Researcher: The binder covers a helix near the start of its target, UPF0102 protein BSR29_06145 from Boudabousia liubingyangii, along with neighbouring strands and loops.

The target sequence is MKNQRVPKHNQKVGALGEELAARVLTKSDWKVVDRNWNCKYGEIDLIAERSGALAFVEVKTRLSTGSGSGAGQVNARKIRNLKRAISTYLEQEKPNDFYRLQMLVCEVHFCRNNPIPQVSIYRIEGF

The starting 64-residue minibinder is MSISKLKNLSEEGWKIIIKLYLTALISVIEAIEVAEKKGDEEEVKKLREMAEEINEIKFELLDQ

A model of the two together, with the target as the first chain:
Amino acid sequence: MKNQRVPKHNQKVGALGEELAARVLTKSDWKVVDRNWNCKYGEIDLIAERSGALAFVEVKTRLSTGSGSGAGQVNARKIRNLKRAISTYLEQEKPNDFYRLQMLVCEVHFCRNNPIPQVSIYRIEGF
Amino acid sequence: MSISKLKNLSEEGWKIIIKLYLTALISVIEAIEVAEKKGDEEEVKKLREMAEEINEIKFELLDQ
Repeated sequence: MKNQRVPKHNQKVGALGEELAARVLTKSDWKVVDRNWNCKYGEIDLIAERSGALAFVEVKTRLSTGSGSGAGQVNARKIRNLKRAISTYLEQEKPNDFYRLQMLVCEVHFCRNNPIPQVSIYRIEGF
Repeated sequence: MSISKLKNLSEEGWKIIIKLYLTALISVIEAIEVAEKKGDEEEVKKLREMAEEINEIKFELLDQ
């Protein structure tokens, strides 16, 4: 039965960041082919393809009301779990093309005193 | 419509509002870029003020 679950602050912020990340990727000619893909090893936030490449994207969203900002790092445990989830995705979805596989982190920062969100994307080595 | 009614939306309602919100914000940011290329400083100022209003709505919806 569907009910009126009101998402909590962290869930709202995360959903907002993921949607912006998807739009930024699309503007860079990526096609988002899956979102919030889950398996027993964890979740992949976004999966996107572009001619010759398949990217697995971790979205990190920060919200600040002032001058404070913290650069979040993706720790080794998170990277390990993401790799296992990616391996599961490849086995289950069996993409047929030879893709260049990439792991990306998309950092999204919303700040009250700057209406233009800051987005940075960087590649994680080792996949 | 009162912004306060938007604060209690379900997860599905929140997804819809997010899409509308980001469409509005991105459109204004793109308009700022166009105005900046033209050197239209007055239009840039107006559009930045609009972006600030849109940004404040986001923080109200997030209960900030």

How do they meet?

Modeller: The binder's second helix lies along the target helix, around Leu16 and Leu20. Its third helix reaches target Leu63 and the stretch from Phe110 to Pro115. All structures and binding outcomes here come from computation, with nothing measured. Each step is compared with the parent, the best design so far.

Researcher: Is the predicted effect of Ile18Leu on affinity positive, negative or null?

Modeller: Strongly negative, so the parent stays. In the second helix, Ile18 rests against target Ala15, Leu16 and Glu19, whereas leucine meets only Lys12. Hydrogen bonds from binder Lys7, Glu11 and Trp14 also disappear. Moving the side chain's branch point may spoil the fit in these surroundings.

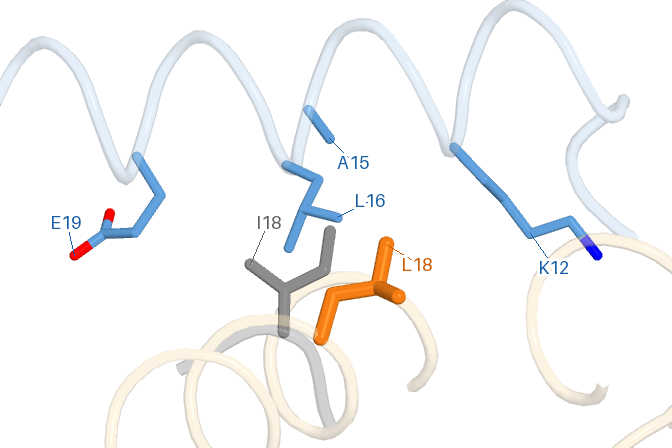
Ile18Leu, with the old side chain gray, the new one orange, and target Lys12, Ala15, Leu16 and Glu19 blue. In every panel, a dashed line is a polar contact in that particular model; the description keeps to bonds found in a majority of the models.

Researcher: How does Arg48Lys/Lys58His/Leu62Trp alter modelled recognition of the target?

Modeller: Recognition worsens, and the set is dropped. All three lie in the third helix. Position 48 loses a marginal contact, and His58 gives up lysine's packing against target Leu16 and Phe110. Bulky Trp62 trades target Val13 for Leu16, and binder Glu30 loses its salt bridge. No single substitution can be blamed.

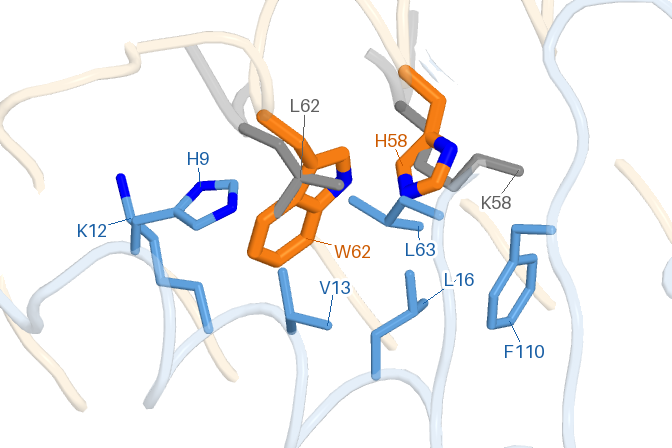
Leu62Trp and Lys58His with target His9, Lys12, Val13, Leu16, Leu63 and Phe110.

Researcher: Is Ile18Leu/Leu20Ile/Lys58Ile predicted to improve on the parent?

Modeller: Yes, and it becomes the new parent. Leu18, Ile58 and the unchanged Leu62 all meet target Leu16, while binder position 20 makes no lasting contact before or after. Replacing a charged lysine may complete a hydrophobic cluster, though the credit belongs to the set. The hydrogen bonds lost with Ile18Leu alone vanish here too, so they hardly explain that earlier result.

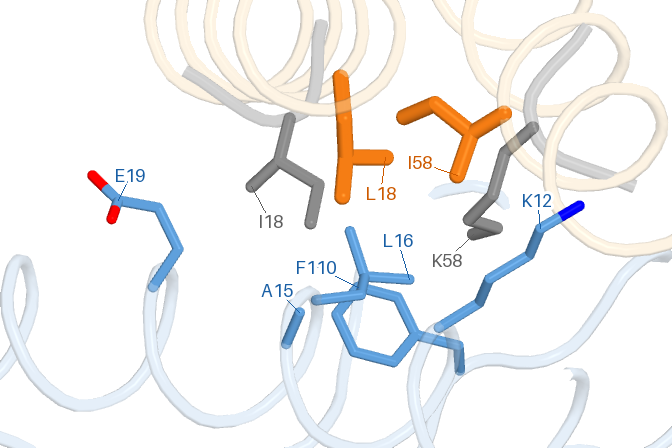
Ile18Leu and Lys58Ile with target Lys12, Ala15, Leu16, Glu19 and Phe110.

Researcher: Would you expect Ile26Lys/Ala51Arg/Asn55His to improve, impair or maintain binding?

Modeller: It likely impairs binding severely and is discarded. In the second helix, Lys26 abandons isoleucine's packing against target Leu20 and Arg23. In the third, Arg51 still meets target Pro115, while His55 keeps asparagine's hydrogen bond to the Cys111 backbone but loses the one to Arg112. Adding positive charge near an already basic surface may contribute.

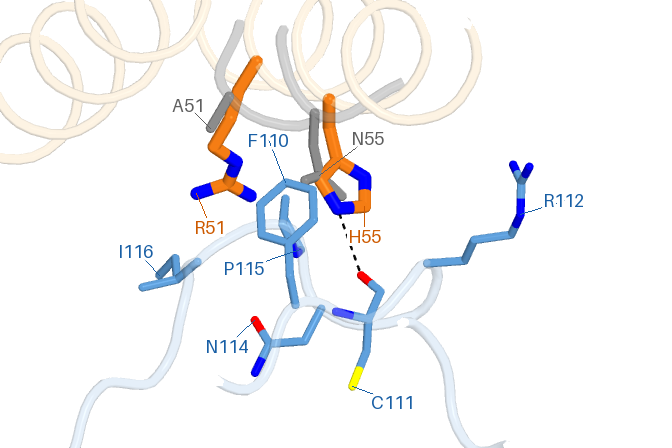
Asn55His and Ala51Arg beside target Phe110, Cys111, Arg112 and Pro115.

Researcher: What is the computed effect of Thr23Ser on affinity?

Modeller: Essentially null, so threonine stays. Both residues offer a hydroxyl from the second helix that hydrogen-bonds to target Arg23. Threonine's extra methyl seems to add little.

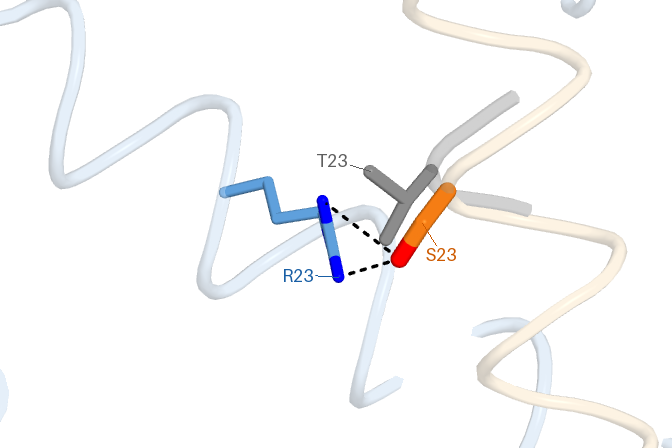
Thr23Ser beside target Arg23.

Researcher: How does Ile26Met change predicted recognition?

Modeller: It is about the same, and the parent stands. Methionine keeps the contact with target Leu20 but not Arg23, and binder Ile58 slips off target Leu16. A flexible hydrophobic chain appears adequate here.

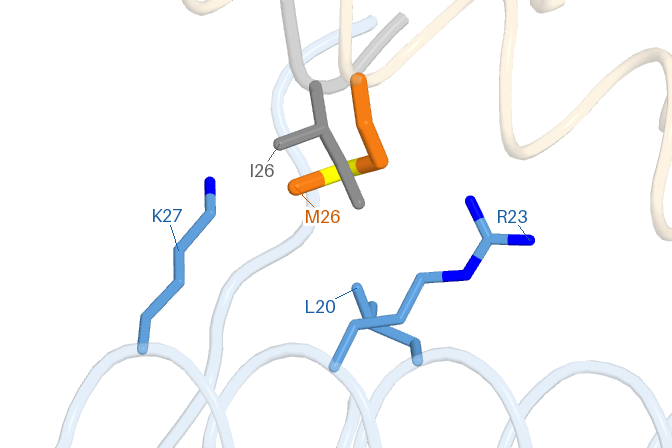
Ile26Met with target Leu20, Arg23 and Lys27.

Researcher: Does Asp63Ala come out ahead of the parent in the predictions?

Modeller: No, roughly equal, so it is not kept. At the end of the third helix, Asp63 forms a salt bridge with target Arg112, and alanine makes no stable contact. Water may compete for this ion pair, limiting its value.

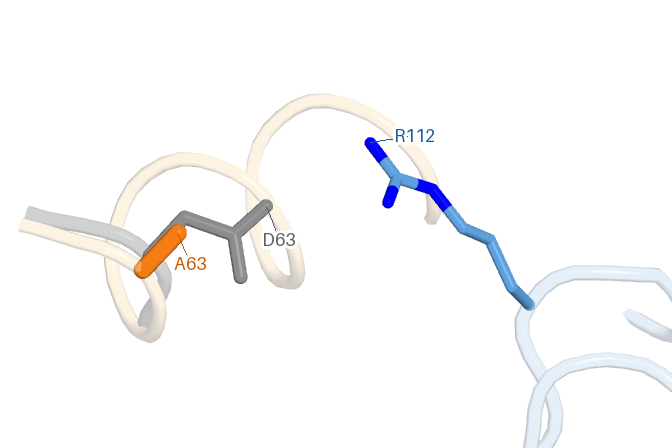
Asp63Ala beside target Arg112.

Researcher: What is your estimate for binding with Lys19Asn/Ala51Met/Leu62His?

Modeller: Likely much weaker, and the parent remains. In the second helix, Asn19 loses lysine's contact with target Glu19 and only grazes Lys12. Met51 adds target Ile116 to Pro115. His62 retains target Leu63 but loses Lys12, Val13, Leu16 and the hydrogen bond to His9. The whole binder shifts. A more polar residue at 62 is a plausible cause, but it is not isolated.

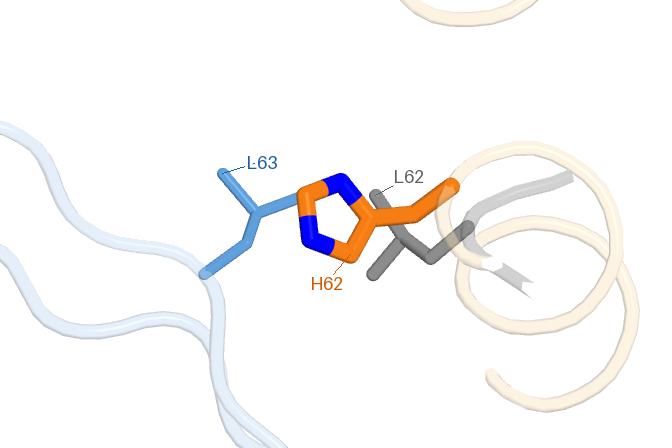
Leu62His near target Leu63, with the old binder overlaid on the new pose.

Researcher: Is the modelled effect of Ile26Val positive, negative or null?

Modeller: Null, and isoleucine stays. The shorter valine only brushes target Leu20 and no longer packs against Arg23, suggesting that close packing here is dispensable.

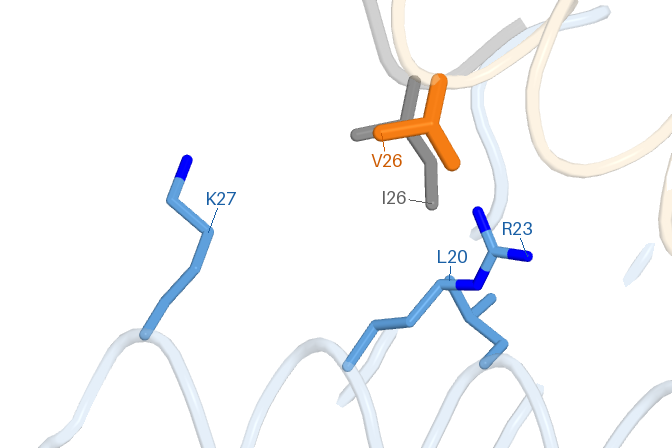
Ile26Val with target Leu20, Arg23 and Lys27.

Researcher: What does Phe59Asp do to predicted recognition?

Modeller: It worsens sharply, and the substitution is dropped. From the third helix, Phe59 lies against target Leu63, Phe110, Cys111 and Arg112. With aspartate, the binder cannot be placed reliably, so no new contacts can be described. A small, charged group presumably cannot replace the ring's broad nonpolar surface.

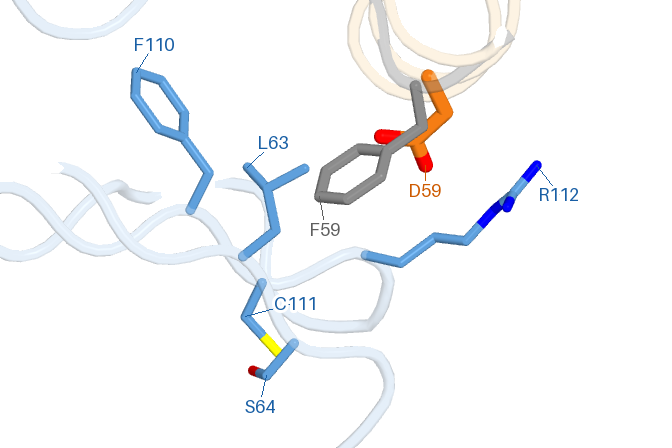
Phe59Asp overlaid on the parent's pose, with target Leu63, Ser64, Phe110, Cys111 and Arg112.

Researcher: Is Ala51Gly a predicted improvement on the parent?

Modeller: No, a step backward, so alanine stays. Its methyl sits against target Pro115, which glycine scarcely reaches. Binder Leu25 picks up that proline, apparently without compensating. Glycine may also loosen the third helix.

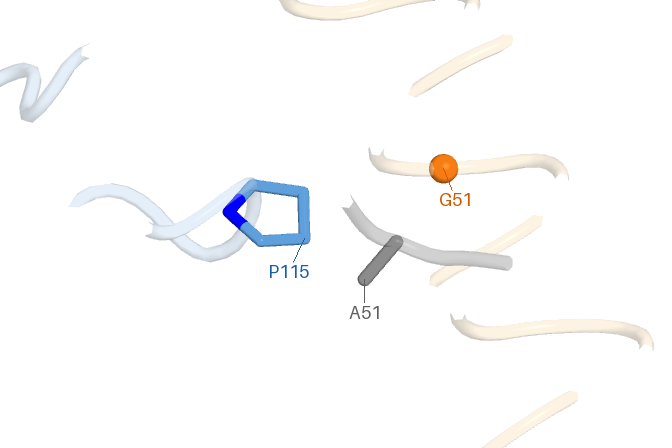
Ala51Gly beside target Pro115.

Researcher: Should Glu30Asn improve, impair or maintain binding?

Modeller: It likely maintains binding, and the parent is unchanged. In the second helix, Glu30 pairs with target Lys27, while the shorter, neutral asparagine makes only glancing contact. This peripheral salt bridge also seems optional.

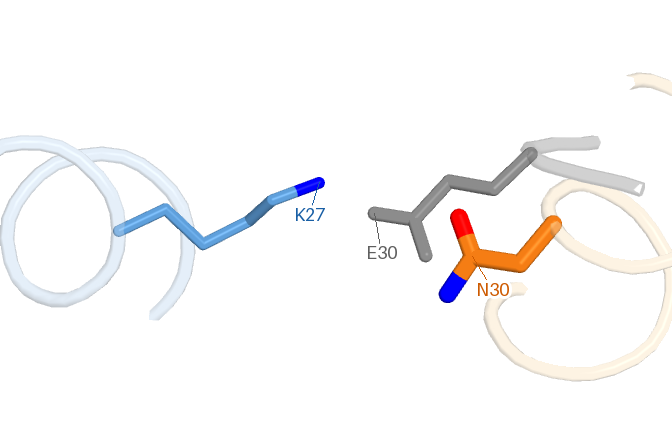
Glu30Asn beside target Lys27.

Researcher: Which way does Leu25Ile/Phe59Tyr/Leu62Val move predicted affinity?

Modeller: Downward, so none is kept. In the second helix, Ile25 loses leucine's contact with target Pro117 and just skims Pro115. Tyr59 preserves the ring's packing and adds hydrogen bonds to the target backbone at Ser64, Phe110, Cys111 and Arg112. The smaller Val62 keeps leucine's partners. Looser packing or the cost of burying a hydroxyl could outweigh the new bonds, but the contacts do not settle it.

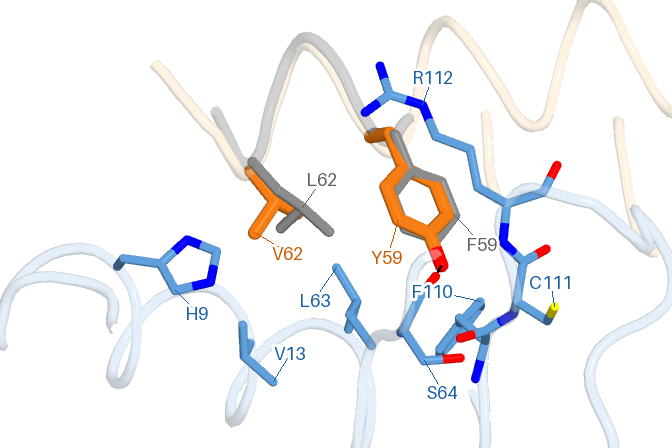
Phe59Tyr and Leu62Val with target His9, Val13, Leu63, Ser64, Phe110, Cys111 and Arg112.

Researcher: How does modelled recognition respond to Asp63Leu?

Modeller: It hardly changes, and aspartate stays. Leucine gives up the salt bridge and only lightly touches target Leu63 and Arg112. Binder Ile58 loses target Leu16, and binder Leu62 loses its hydrogen bond to target His9. As with alanine, the charge seems unnecessary.

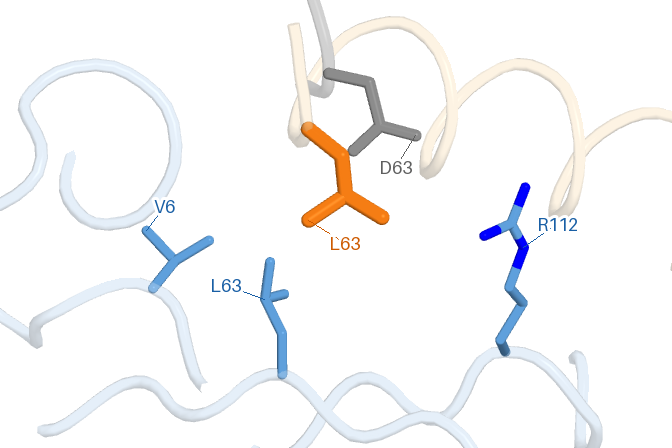
Asp63Leu with target Val6, Leu63 and Arg112.

Researcher: Is Leu61Val predicted to outperform the parent?

Modeller: Yes, an improvement, and it becomes the parent. Late in the third helix, Leu61 has only slight contact with target Lys12. Val61 hydrogen-bonds to that residue through the backbone, and binder Leu18 gains packing against it. Valine's side chain cannot make such a bond, so the benefit is probably indirect, perhaps from the helix settling differently.

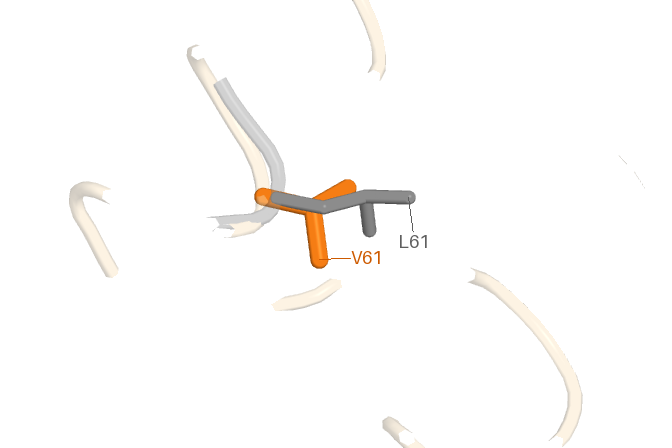
Leu61Val, with no target residue near enough to be drawn.

Researcher: On this parent, what do you expect Thr23Ser to do to binding?

Modeller: It likely maintains it and is not adopted. Serine again preserves the hydrogen bond to target Arg23.

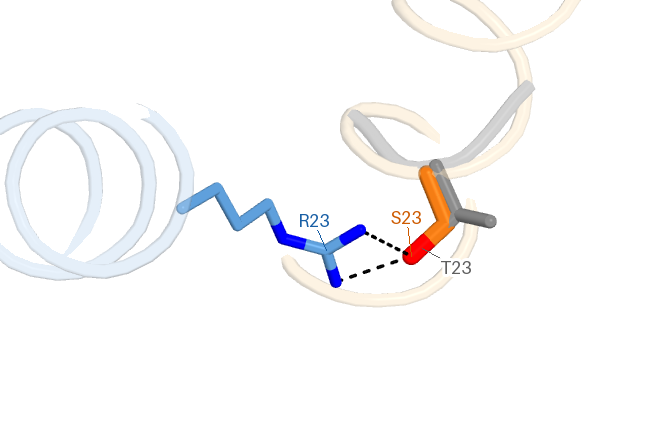
Thr23Ser next to target Arg23.

Researcher: And is the computed effect of Ile26Met now positive, negative or null?

Modeller: Null, leaving isoleucine in place. Methionine holds target Leu20 and releases Arg23, which binder Leu22 takes up, possibly offsetting the loss.

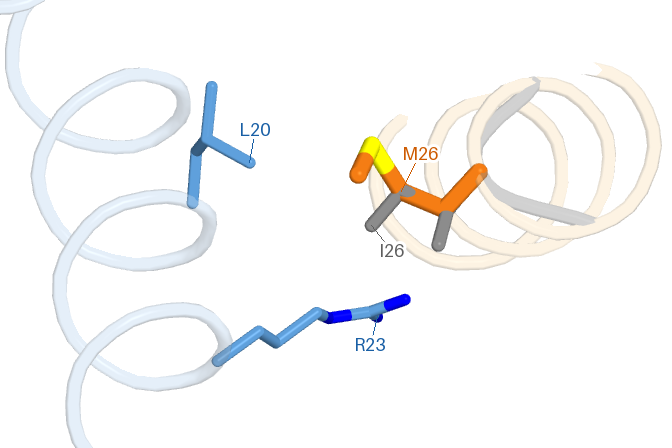
Ile26Met with target Leu20 and Arg23.

Researcher: How does Leu62Glu alter predicted recognition?

Modeller: Recognition worsens greatly, so leucine stays. Glutamate still meets target Lys12 and Leu63 but loses Val13, Leu16 and the backbone hydrogen bond to His9. Binder Trp14 comes off target Lys12, and binder Ile58 off target Leu16. A charge probably disrupts this hydrophobic cluster, despite the nearby lysine.

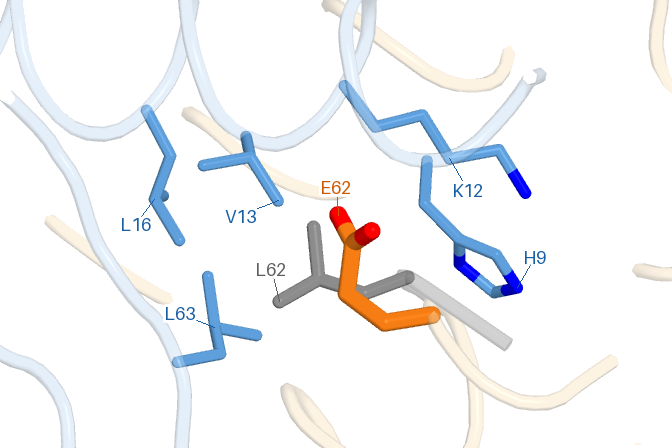
Leu62Glu with target His9, Lys12, Val13, Leu16 and Leu63.

Researcher: Which design is best overall?

Modeller: The one carrying Ile18Leu/Leu20Ile/Lys58Ile/Leu61Val. It is predicted to bind better than the starting design, with a confidently modelled interface.

Its sequence is MSISKLKNLSEEGWKIILKIYLTALISVIEAIEVAEKKGDEEEVKKLREMAEEINEIIFEVLDQ

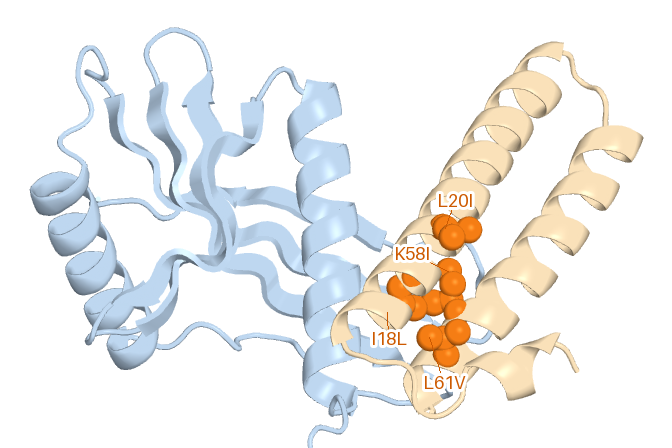
The final complex, with the target pale blue, the binder pale orange and side chains that differ from the start as orange spheres.

Researcher: What does this target want from a binder?

Modeller: The predictions favor nonpolar packing around target Leu16 and Leu63. Binder Phe59 and Leu62 have the clearest support, since an acidic residue at either is very costly. Binder Leu22 and Ile58 also cover target Leu16, while Trp14 and Leu18 meet target Lys12. Leucine at 18 is favored only in combination, here with Ile20 and Ile58, and valine is preferred over leucine at 61.

Along the target's loop, the favored design sets Ala51 against Pro115, Leu25 against Pro117 and Asn55 against the backbone of Cys111 and Arg112, though only alanine is tested alone. Binder position 23 accepts either small hydroxyl residue, position 26 accepts several hydrophobic shapes, and the salt bridges from 30 and 63 each appear expendable. The predictions argue against negative charge at 59 or 62, glycine at 51, and assuming that extra hydrogen bonds make a better design.